# Substitutions in a minibinder against a Lachnospiraceae thioesterase domain-containing protein

The target is a thioesterase domain-containing protein from Lachnospiraceae.

Target sequence: MSKQKLEENRDLIVNNRFALHNHVVLTDLEEESAEGYLDVEDDVTNAYGMVHGGAFYALADVIAGMTARGSGHAYVTQTADLHYLASTAEKRIYGHSYVLRRGSKTAVIAAEVTDSKGKKLFLATFTFYCVDGRVAVKREENKRADS

Starting binder sequence: SAEELLKDPAMSIELEQLARRVIPMGRERGKGKALPKMSTDEFRALARDFGKRIGLSDPDKIEAIVIFLKRITQ

Modelled complex:
Amino acid sequence: MSKQKLEENRDLIVNNRFALHNHVVLTDLEEESAEGYLDVEDDVTNAYGMVHGGAFYALADVIAGMTARGSGHAYVTQTADLHYLASTAEKRIYGHSYVLRRGSKTAVIAAEVTDSKGKKLFLATFTFYCVDGRVAVKREENKRADS
Amino acid sequence: SAEELLKDPAMSIELEQLARRVIPMGRERGKGKALPKMSTDEFRALARDFGKRIGLSDPDKIEAIVIFLKRITQ
Repeated sequence: MSKQKLEENRDLIVNNRFALHNHVVLTDLEEESAEGYLDVEDDVTNAYGMVHGGAFYALADVIAGMTARGSGHAYVTQTADLHYLASTAEKRIYGHSYVLRRGSKTAVIAAEVTDSKGKKLFLATFTFYCVDGRVAVKREENKRADS
Repeated sequence: SAEELLKDPAMSIELEQLARRVIPMGRERGKGKALPKMSTDEFRALARDFGKRIGLSDPDKIEAIVIFLKRITQ
């Protein structure tokens, strides 16, 4: 289950310089979901000492990108819609991403960031664009998709 | 045992991410030759911090984490 996807992607996960720079740690990877956290250090806080808005995005984008790769294809971020709901004084924030819809060229991925008690701090919806061909989609889910 | 803990990809991959965050990134700069500044005591500090976060304080398991961290950074 999660152990297989993590091991298959070990090098991609541990060599993600952007994630390392922003203190993002990936902890679980499944075919259609991912989990991770971000350690809140001084270099990811804003002028008020709270978690920087960019840090929320960094965590969400990293885990959502790994969720998109569950198809076995390469993706780039095409669009993102972001909602900053609250901040936290905690020293770690937690992310969970999951597939909303996978098409032949695009994947729509949701990401939620919470505190340790599950309070929602940030929500995002990403559209990722497949850059290495076309993704096979299930027949029933693809009845009206022409891509 | 401590060795069995580190066979779990979830544990070893999390540890590797944490180690690479504190060790200078450059494809070859993280190999022990380029990082003489990371002492055994510094590896122990990292291992204890990780253990604290997951509720692990057994000295034998902490030392196994130290050995693992040294191995993946050489």

All structures and binding outcomes below are computational predictions rather than measurements.

## Trial 1: Pro9His, Glu14Val, Glu16Met

With Pro9His, Glu14Val and Glu16Met in the binder, the complex is predicted to be far less stable. In the parent, the best design so far, these residues lie on helix 2. Pro9 rests against target Lys3 and Glu7, Glu14 hydrogen-bonds to target Tyr37, and Glu16 forms a salt bridge with target Arg10. The variant cannot be placed reliably on the target. Losing both carboxylates is a plausible cause, although neither is tested alone.

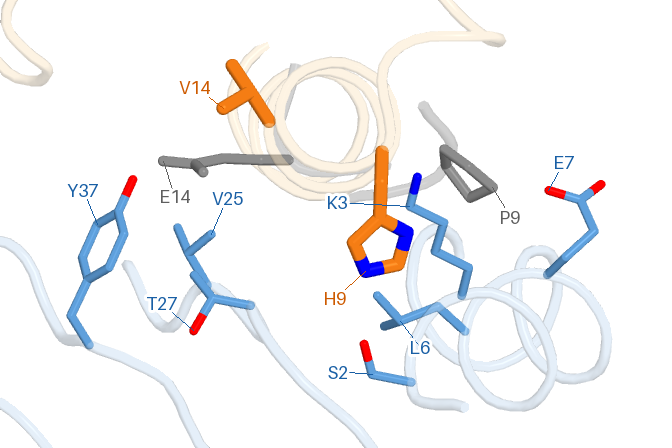
Pro9His and Glu14Val on the parent's pose near target Lys3, Glu7, Val25 and Tyr37, with old side chains gray, new ones orange and target residues blue. The close-ups each come from a single predicted structure, whose polar contacts are dashed; the description keeps to bonds found in a majority of the models.

## Trial 2: Asp8Glu, Ser12Pro, Arg21Phe

Applied to the parent, Asp8Glu, Ser12Pro and Arg21Phe strongly disfavor predicted binding. Binder Asp8, in a loop, only grazes target Lys3, whereas Ser12 hydrogen-bonds to target Arg10 and Arg21 pairs with target Asp39. No dependable binding mode emerges. Proline may distort helix 2, and phenylalanine cannot form a salt bridge.

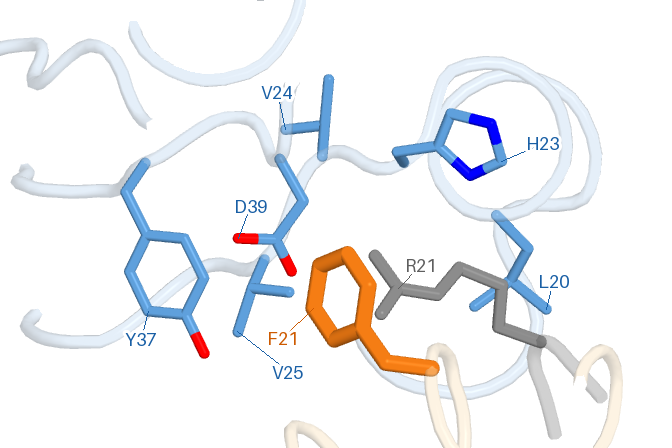
Arg21Phe on the parent's pose near target His23 and Asp39.

## Trial 3: Pro9Tyr, Ala10Leu, Arg27Tyr

The Pro9Tyr, Ala10Leu, Arg27Tyr variant is expected to bind about as tightly as the parent. None of the new helix 2 side chains keeps hold of the target, and binder Ser12 loses its hydrogen bond. New contacts may compensate: the binder's Met11 backbone, Ile13 and Arg21 reach target Arg10, Glu7 and Leu20, respectively. The parent is retained.

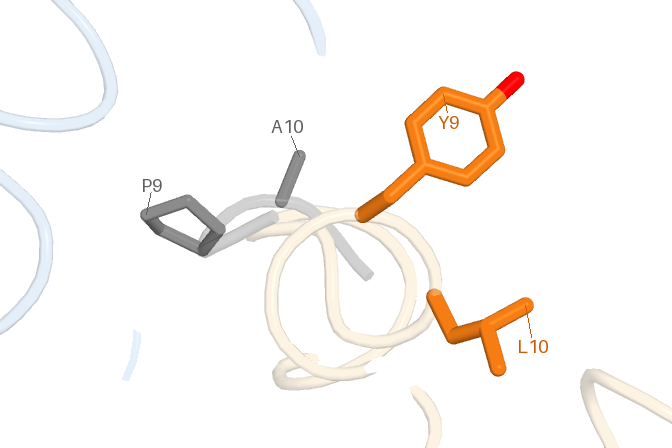
Pro9Tyr and Ala10Leu, with the parent laid onto the new pose and no target residue close enough to draw.

## Trial 4: Asp8Trp, Ser12Glu, Arg21Thr

With Asp8Trp, Ser12Glu and Arg21Thr, the modelled binder ends up binding far worse. Its position on the target becomes uncertain. As in trial 2, binder Arg21 gives way to a residue unable to pair ionically with target Asp39, but the accompanying changes prevent a firm attribution.

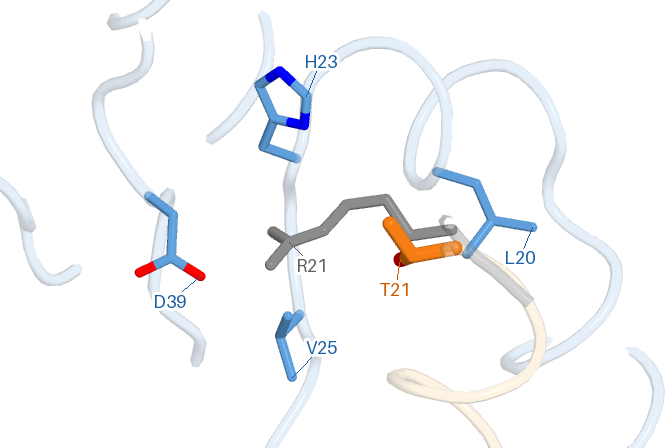
Arg21Thr on the parent's pose near target His23 and Asp39.

## Trial 5: Ser12Ala

Following Ser12Ala, predicted binding is essentially unaltered. Alanine gives up the hydrogen bond to target Arg10, binder Pro9 leaves target Lys3, and binder Arg20 approaches the like charge of Arg10. The serine hydroxyl thus appears dispensable, and its loss alone is unlikely to explain trials 2 and 4. The parent stays.

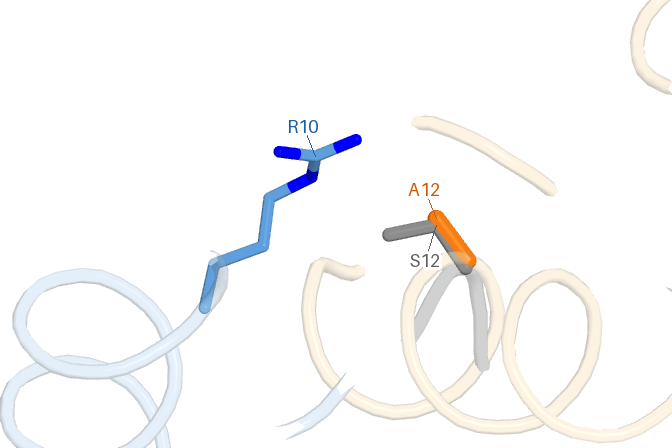
Ser12Ala beside target Arg10.

## Trial 6: Glu14Lys, Glu16Asp, Arg20Ser

If the binder acquires Glu14Lys, Glu16Asp and Arg20Ser, the computed complex becomes much less stable. No credible arrangement is found. Lysine reverses the charge facing target Tyr37, aspartate shortens the reach toward target Arg10, and serine is probably too small to cover target Val14 and Leu20 as Arg20 does. Their separate effects are unresolved.

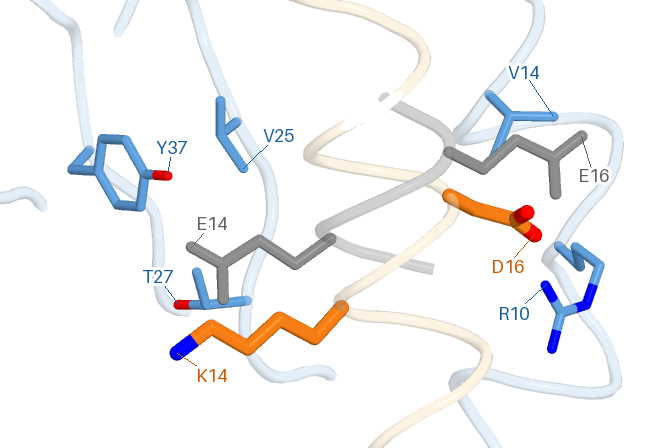
Glu14Lys and Glu16Asp on the parent's pose near target Arg10, Val14, Val25 and Tyr37.

## Trial 7: Asp8Ser

Asp8Ser is predicted to be roughly neutral for binding. The binder loop loses only a fleeting contact with target Lys3, which suggests that it contributes little in this parent. The substitution is not adopted.

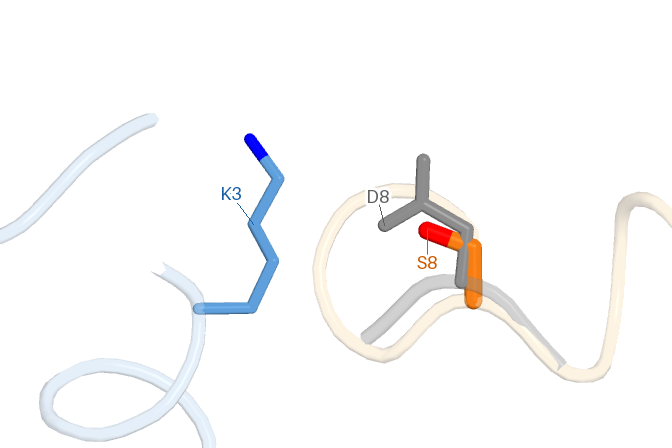
Asp8Ser beside target Lys3.

## Trial 8: Phe68Leu

The Phe68Leu variant is predicted to bind far more tightly than the parent. Neither side chain at this helix 5 position has a lasting contact with the target. Elsewhere, binder Asp8 and Arg21 gain salt bridges with target Lys3 and Glu41, respectively, and binder Glu14 settles against target Thr27. The smaller leucine may let the binder's helices repack and present these residues better, though the contacts do not establish a mechanism. This variant becomes the parent.

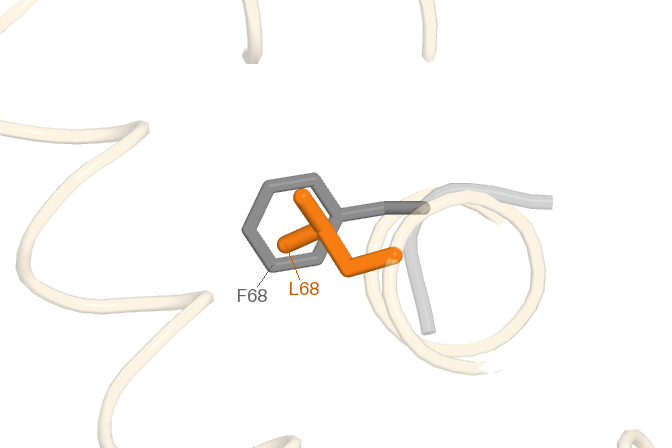
Phe68Leu, with the earlier binder laid onto the new pose and no target residue close enough to draw.

## Trial 9: Leu18Glu

Leu18Glu leaves the binder with much worse predicted binding. Leu18, on helix 2, only brushes target Val25, Tyr37 and Asp39. Glutamate gains a hydrogen bond to Tyr37 and a salt bridge with target Arg92, but lies close to the negative Asp39. Repulsion and the cost of removing water from a carboxylate may outweigh these new bonds.

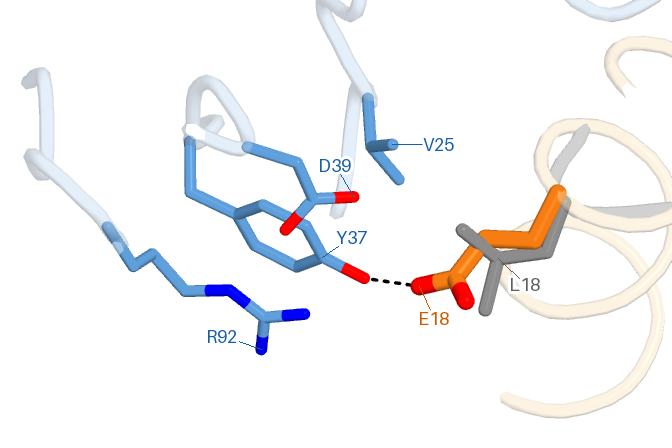
Leu18Glu among target Val25, Tyr37, Asp39 and Arg92.

## Trial 10: Arg20Lys

After Arg20Lys, computed binding is little changed. Like arginine, lysine lays its aliphatic stem across target Val14 and Leu20 and hydrogen-bonds to Asn15. An additional bond to the Val14 backbone brings no evident benefit, and the parent keeps arginine.

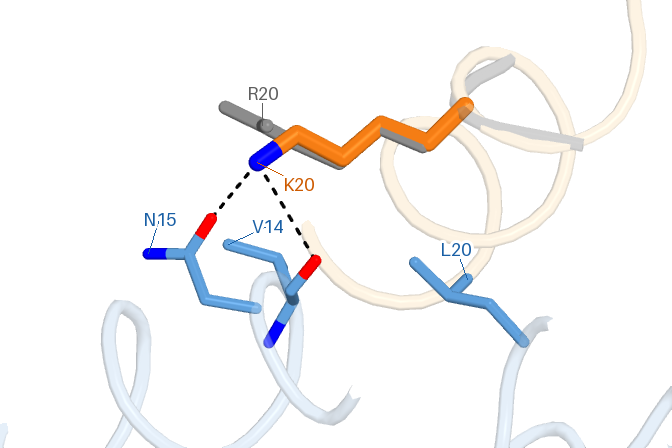
Arg20Lys with target Val14, Asn15 and Leu20.

## Trial 11: Pro9Gly

Given Pro9Gly, the complex is expected to remain about as stable as before. Proline's contact with target Lys3 is replaced by a glancing approach to Arg10, so the ring seems unnecessary. The parent is unchanged.

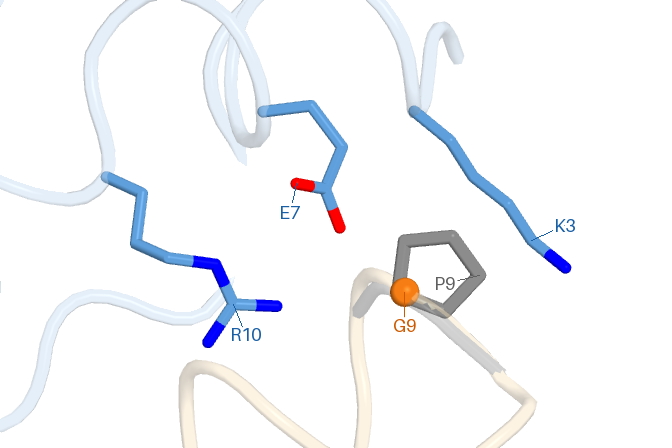
Pro9Gly near target Lys3, Glu7 and Arg10.

## Trial 12: Arg20His

Applied to the parent, Arg20His neither clearly favors nor disfavors modelled binding. Histidine loses the hydrogen bond to target Asn15 but still covers Val14 and Leu20. Together with trial 10, this suggests that nonpolar contact matters more here than that bond. Arginine again remains.

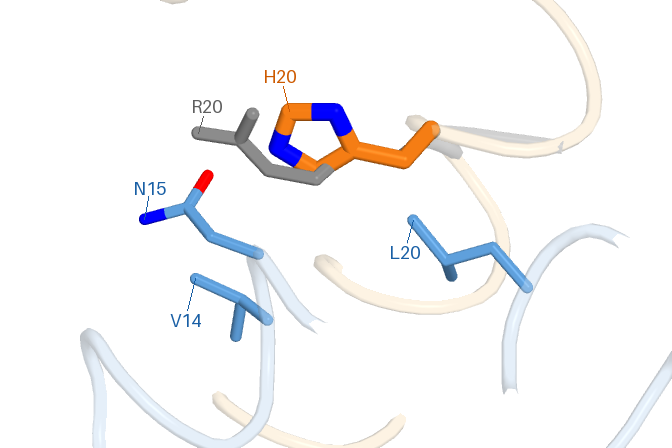
Arg20His with target Val14, Asn15 and Leu20.

## Trial 13: Arg21Tyr, Phe50Met, Ile54Leu

The Arg21Tyr, Phe50Met, Ile54Leu variant is computed to bind much less tightly than the parent. Tyrosine hydrogen-bonds to target His23 but forfeits arginine's contact with Leu20 and its salt bridges with Asp39 and Glu41. On binder helix 4, Leu54 touches target Asp39 but no longer Glu41, while position 50 stays off the interface. The lost charge pairing is a likely contributor, although altered internal packing could also matter.

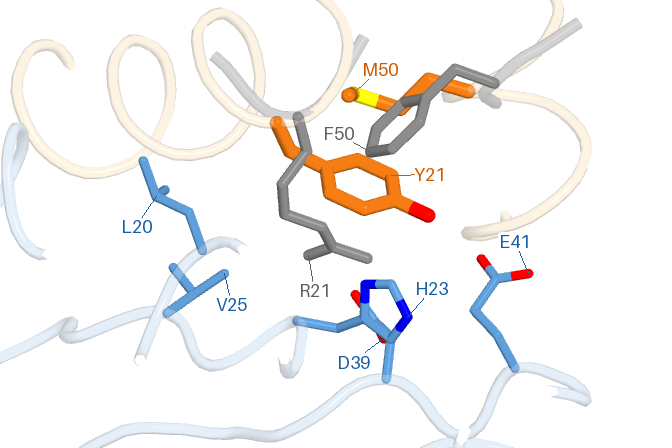
Arg21Tyr and Phe50Met, with target Leu20, His23, Asp39 and Glu41.

## Trial 14: Ser12Ala, Pro24Ile, Lys31Leu

With Ser12Ala, Pro24Ile and Lys31Leu, the binder is predicted to bind better. Ile24 extends the contact face of helix 2 onto target Leu20 and His21, which proline does not engage. Ala12 drops the hydrogen bond to target Arg10, and position 31, on helix 3, remains away from the target. The added hydrophobic contact, perhaps with a more regular helix, is an attractive explanation, but Pro24Ile is not tested alone. All three substitutions pass into the new parent.

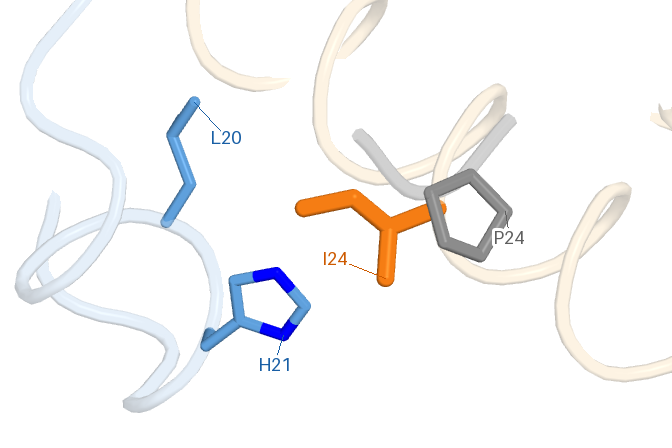
Pro24Ile with target Leu20 and His21.

## Trial 15: Pro9Ile

Following Pro9Ile, expected binding stays about the same. Isoleucine leans on target Glu7 just as proline does in this parent, reinforcing the view that position 9 is permissive. Proline is retained.

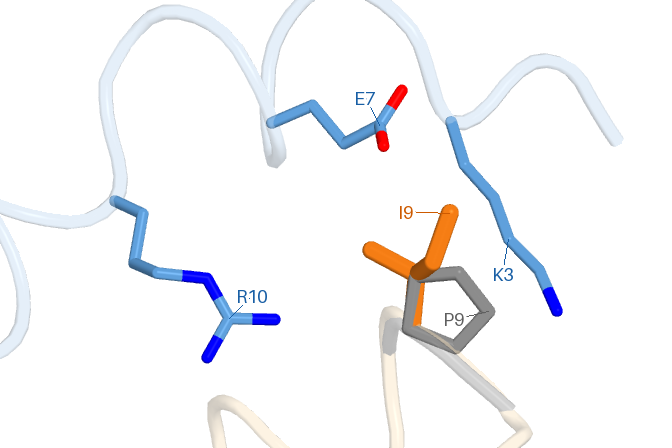
Pro9Ile near target Lys3, Glu7 and Arg10.

## Trial 16: Gln17Leu, Leu18Tyr, Arg21Lys

Once the binder carries Gln17Leu, Leu18Tyr and Arg21Lys, the predicted complex is far less stable. Binder Gln17 lies against target Ile13, Val14, Val25 and Leu26 and hydrogen-bonds to the Leu26 backbone. Leucine preserves much of the packing but cannot make that bond. Lys21 pairs with target Glu41 but no longer Asp39, and Tyr18 gains hydrogen bonds to target Tyr37 and Arg92. Binder Glu14, Arg20 and Ile24 also lose contacts, suggesting that the combined changes unseat helix 2.

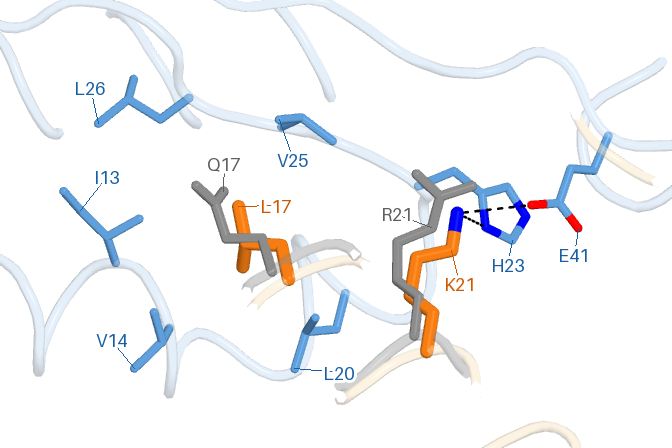
Gln17Leu and Arg21Lys with target Ile13, Val14, His23, Val25, Leu26 and Glu41.

## Trial 17: Arg53Lys

Arg53Lys is approximately binding-neutral in the prediction. Either side chain reaches from binder helix 4 to form a salt bridge with target Glu41, so a flexible positive residue appears sufficient. The parent stands.

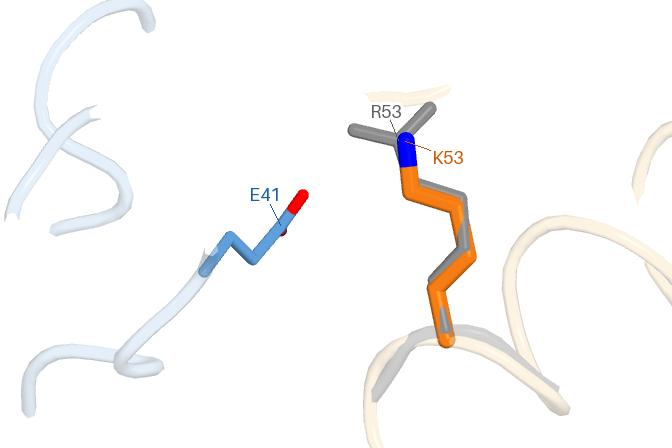
Arg53Lys with target Glu41.

## Trial 18: Gln17Tyr

The Gln17Tyr variant is expected to bind far less tightly than the parent. Tyrosine hydrogen-bonds to the backbone of target Ile13 instead of Leu26, and trades contact with Val14 for Leu20. Binder Glu14 leaves target Thr27, Arg20 loses its bond to target Asn15, and Arg21 leaves target Leu20. This isolated substitution suggests that glutamine's size and backbone bond hold helix 2 in register, consistent with trial 16.

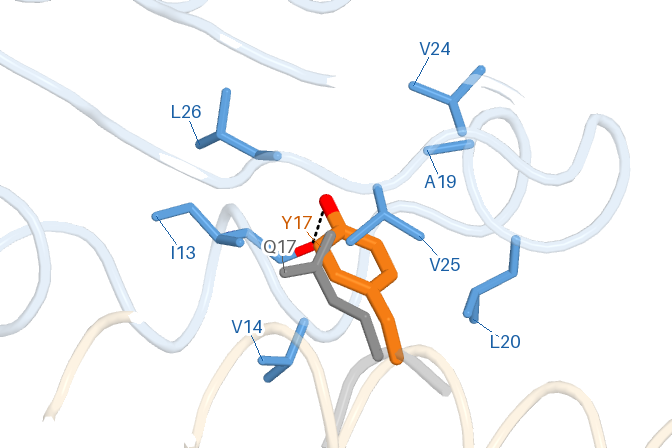
Gln17Tyr among target Ile13, Val14, Leu20, Val25 and Leu26.

## Trial 19: Ile54Pro

With Ile54Pro, the binder ends up binding worse in the model. Proline still touches target Asp39, and binder Arg53 adds packing against target Glu41, so the contacts do not explain the decline. Proline lacks a backbone amide hydrogen and may disturb helix 4. The parent is kept.

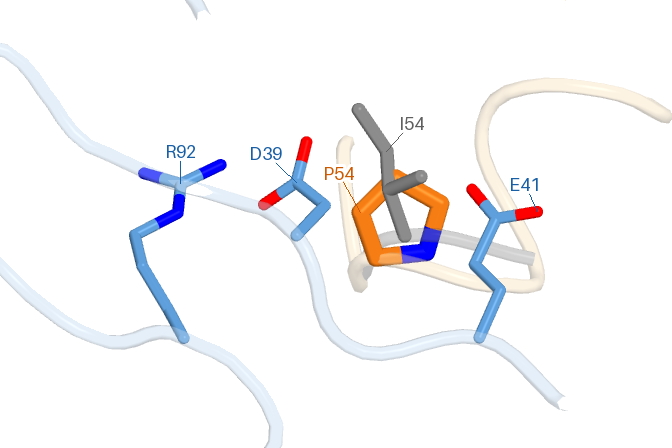
Ile54Pro near target Asp39, Glu41 and Arg92.

## The resulting design

The best design is that of trial 14, carrying Ser12Ala, Pro24Ile, Lys31Leu and Phe68Leu. It is predicted to bind far better than the starting design, through a confidently modelled interface.

Final binder sequence: SAEELLKDPAMAIELEQLARRVIIMGRERGLGKALPKMSTDEFRALARDFGKRIGLSDPDKIEAIVILLKRITQ

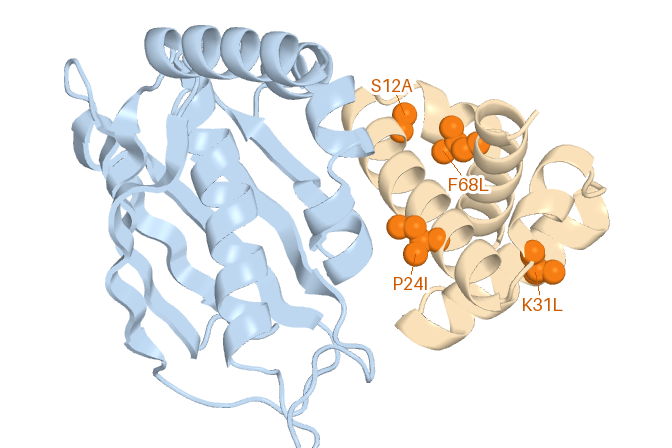
The final complex, with the target pale blue, the binder pale orange and side chains that differ from the start as orange spheres.

## What the target wants from a binder

The predictions favor an interface carried mainly by binder helix 2. At its centre is Gln17, which fits among the target's hydrophobic Ile13, Val14 and Val25 while bonding to the Leu26 backbone. Around it, binder Ile13 lies against target Leu6 and Arg10, position 20 covers target Val14 and Leu20 with arginine, lysine or histidine, and the hydrophobic Ile24 reaches target Leu20 and His21.

Charged residues flank this patch. The favored designs keep binder Glu14 against target Tyr37, Glu16 against target Arg10, and Arg21 against target Asp39 and Glu41, although these are only ever replaced in combination. From helix 4, arginine or lysine at position 53 also pairs with Glu41, and Ile54 rests on Asp39. Binder position 9 is tolerant, and Ser12 is dispensable.

The predictions disfavor tyrosine at binder position 17, a negative charge at 18 and proline at 54, and every variant lacking Arg21 fares poorly. Additional hydrogen bonds do not by themselves improve predicted binding, whereas leucine in place of Phe68 is strongly favored without touching the target, so the binder's own packing deserves attention alongside its contact face.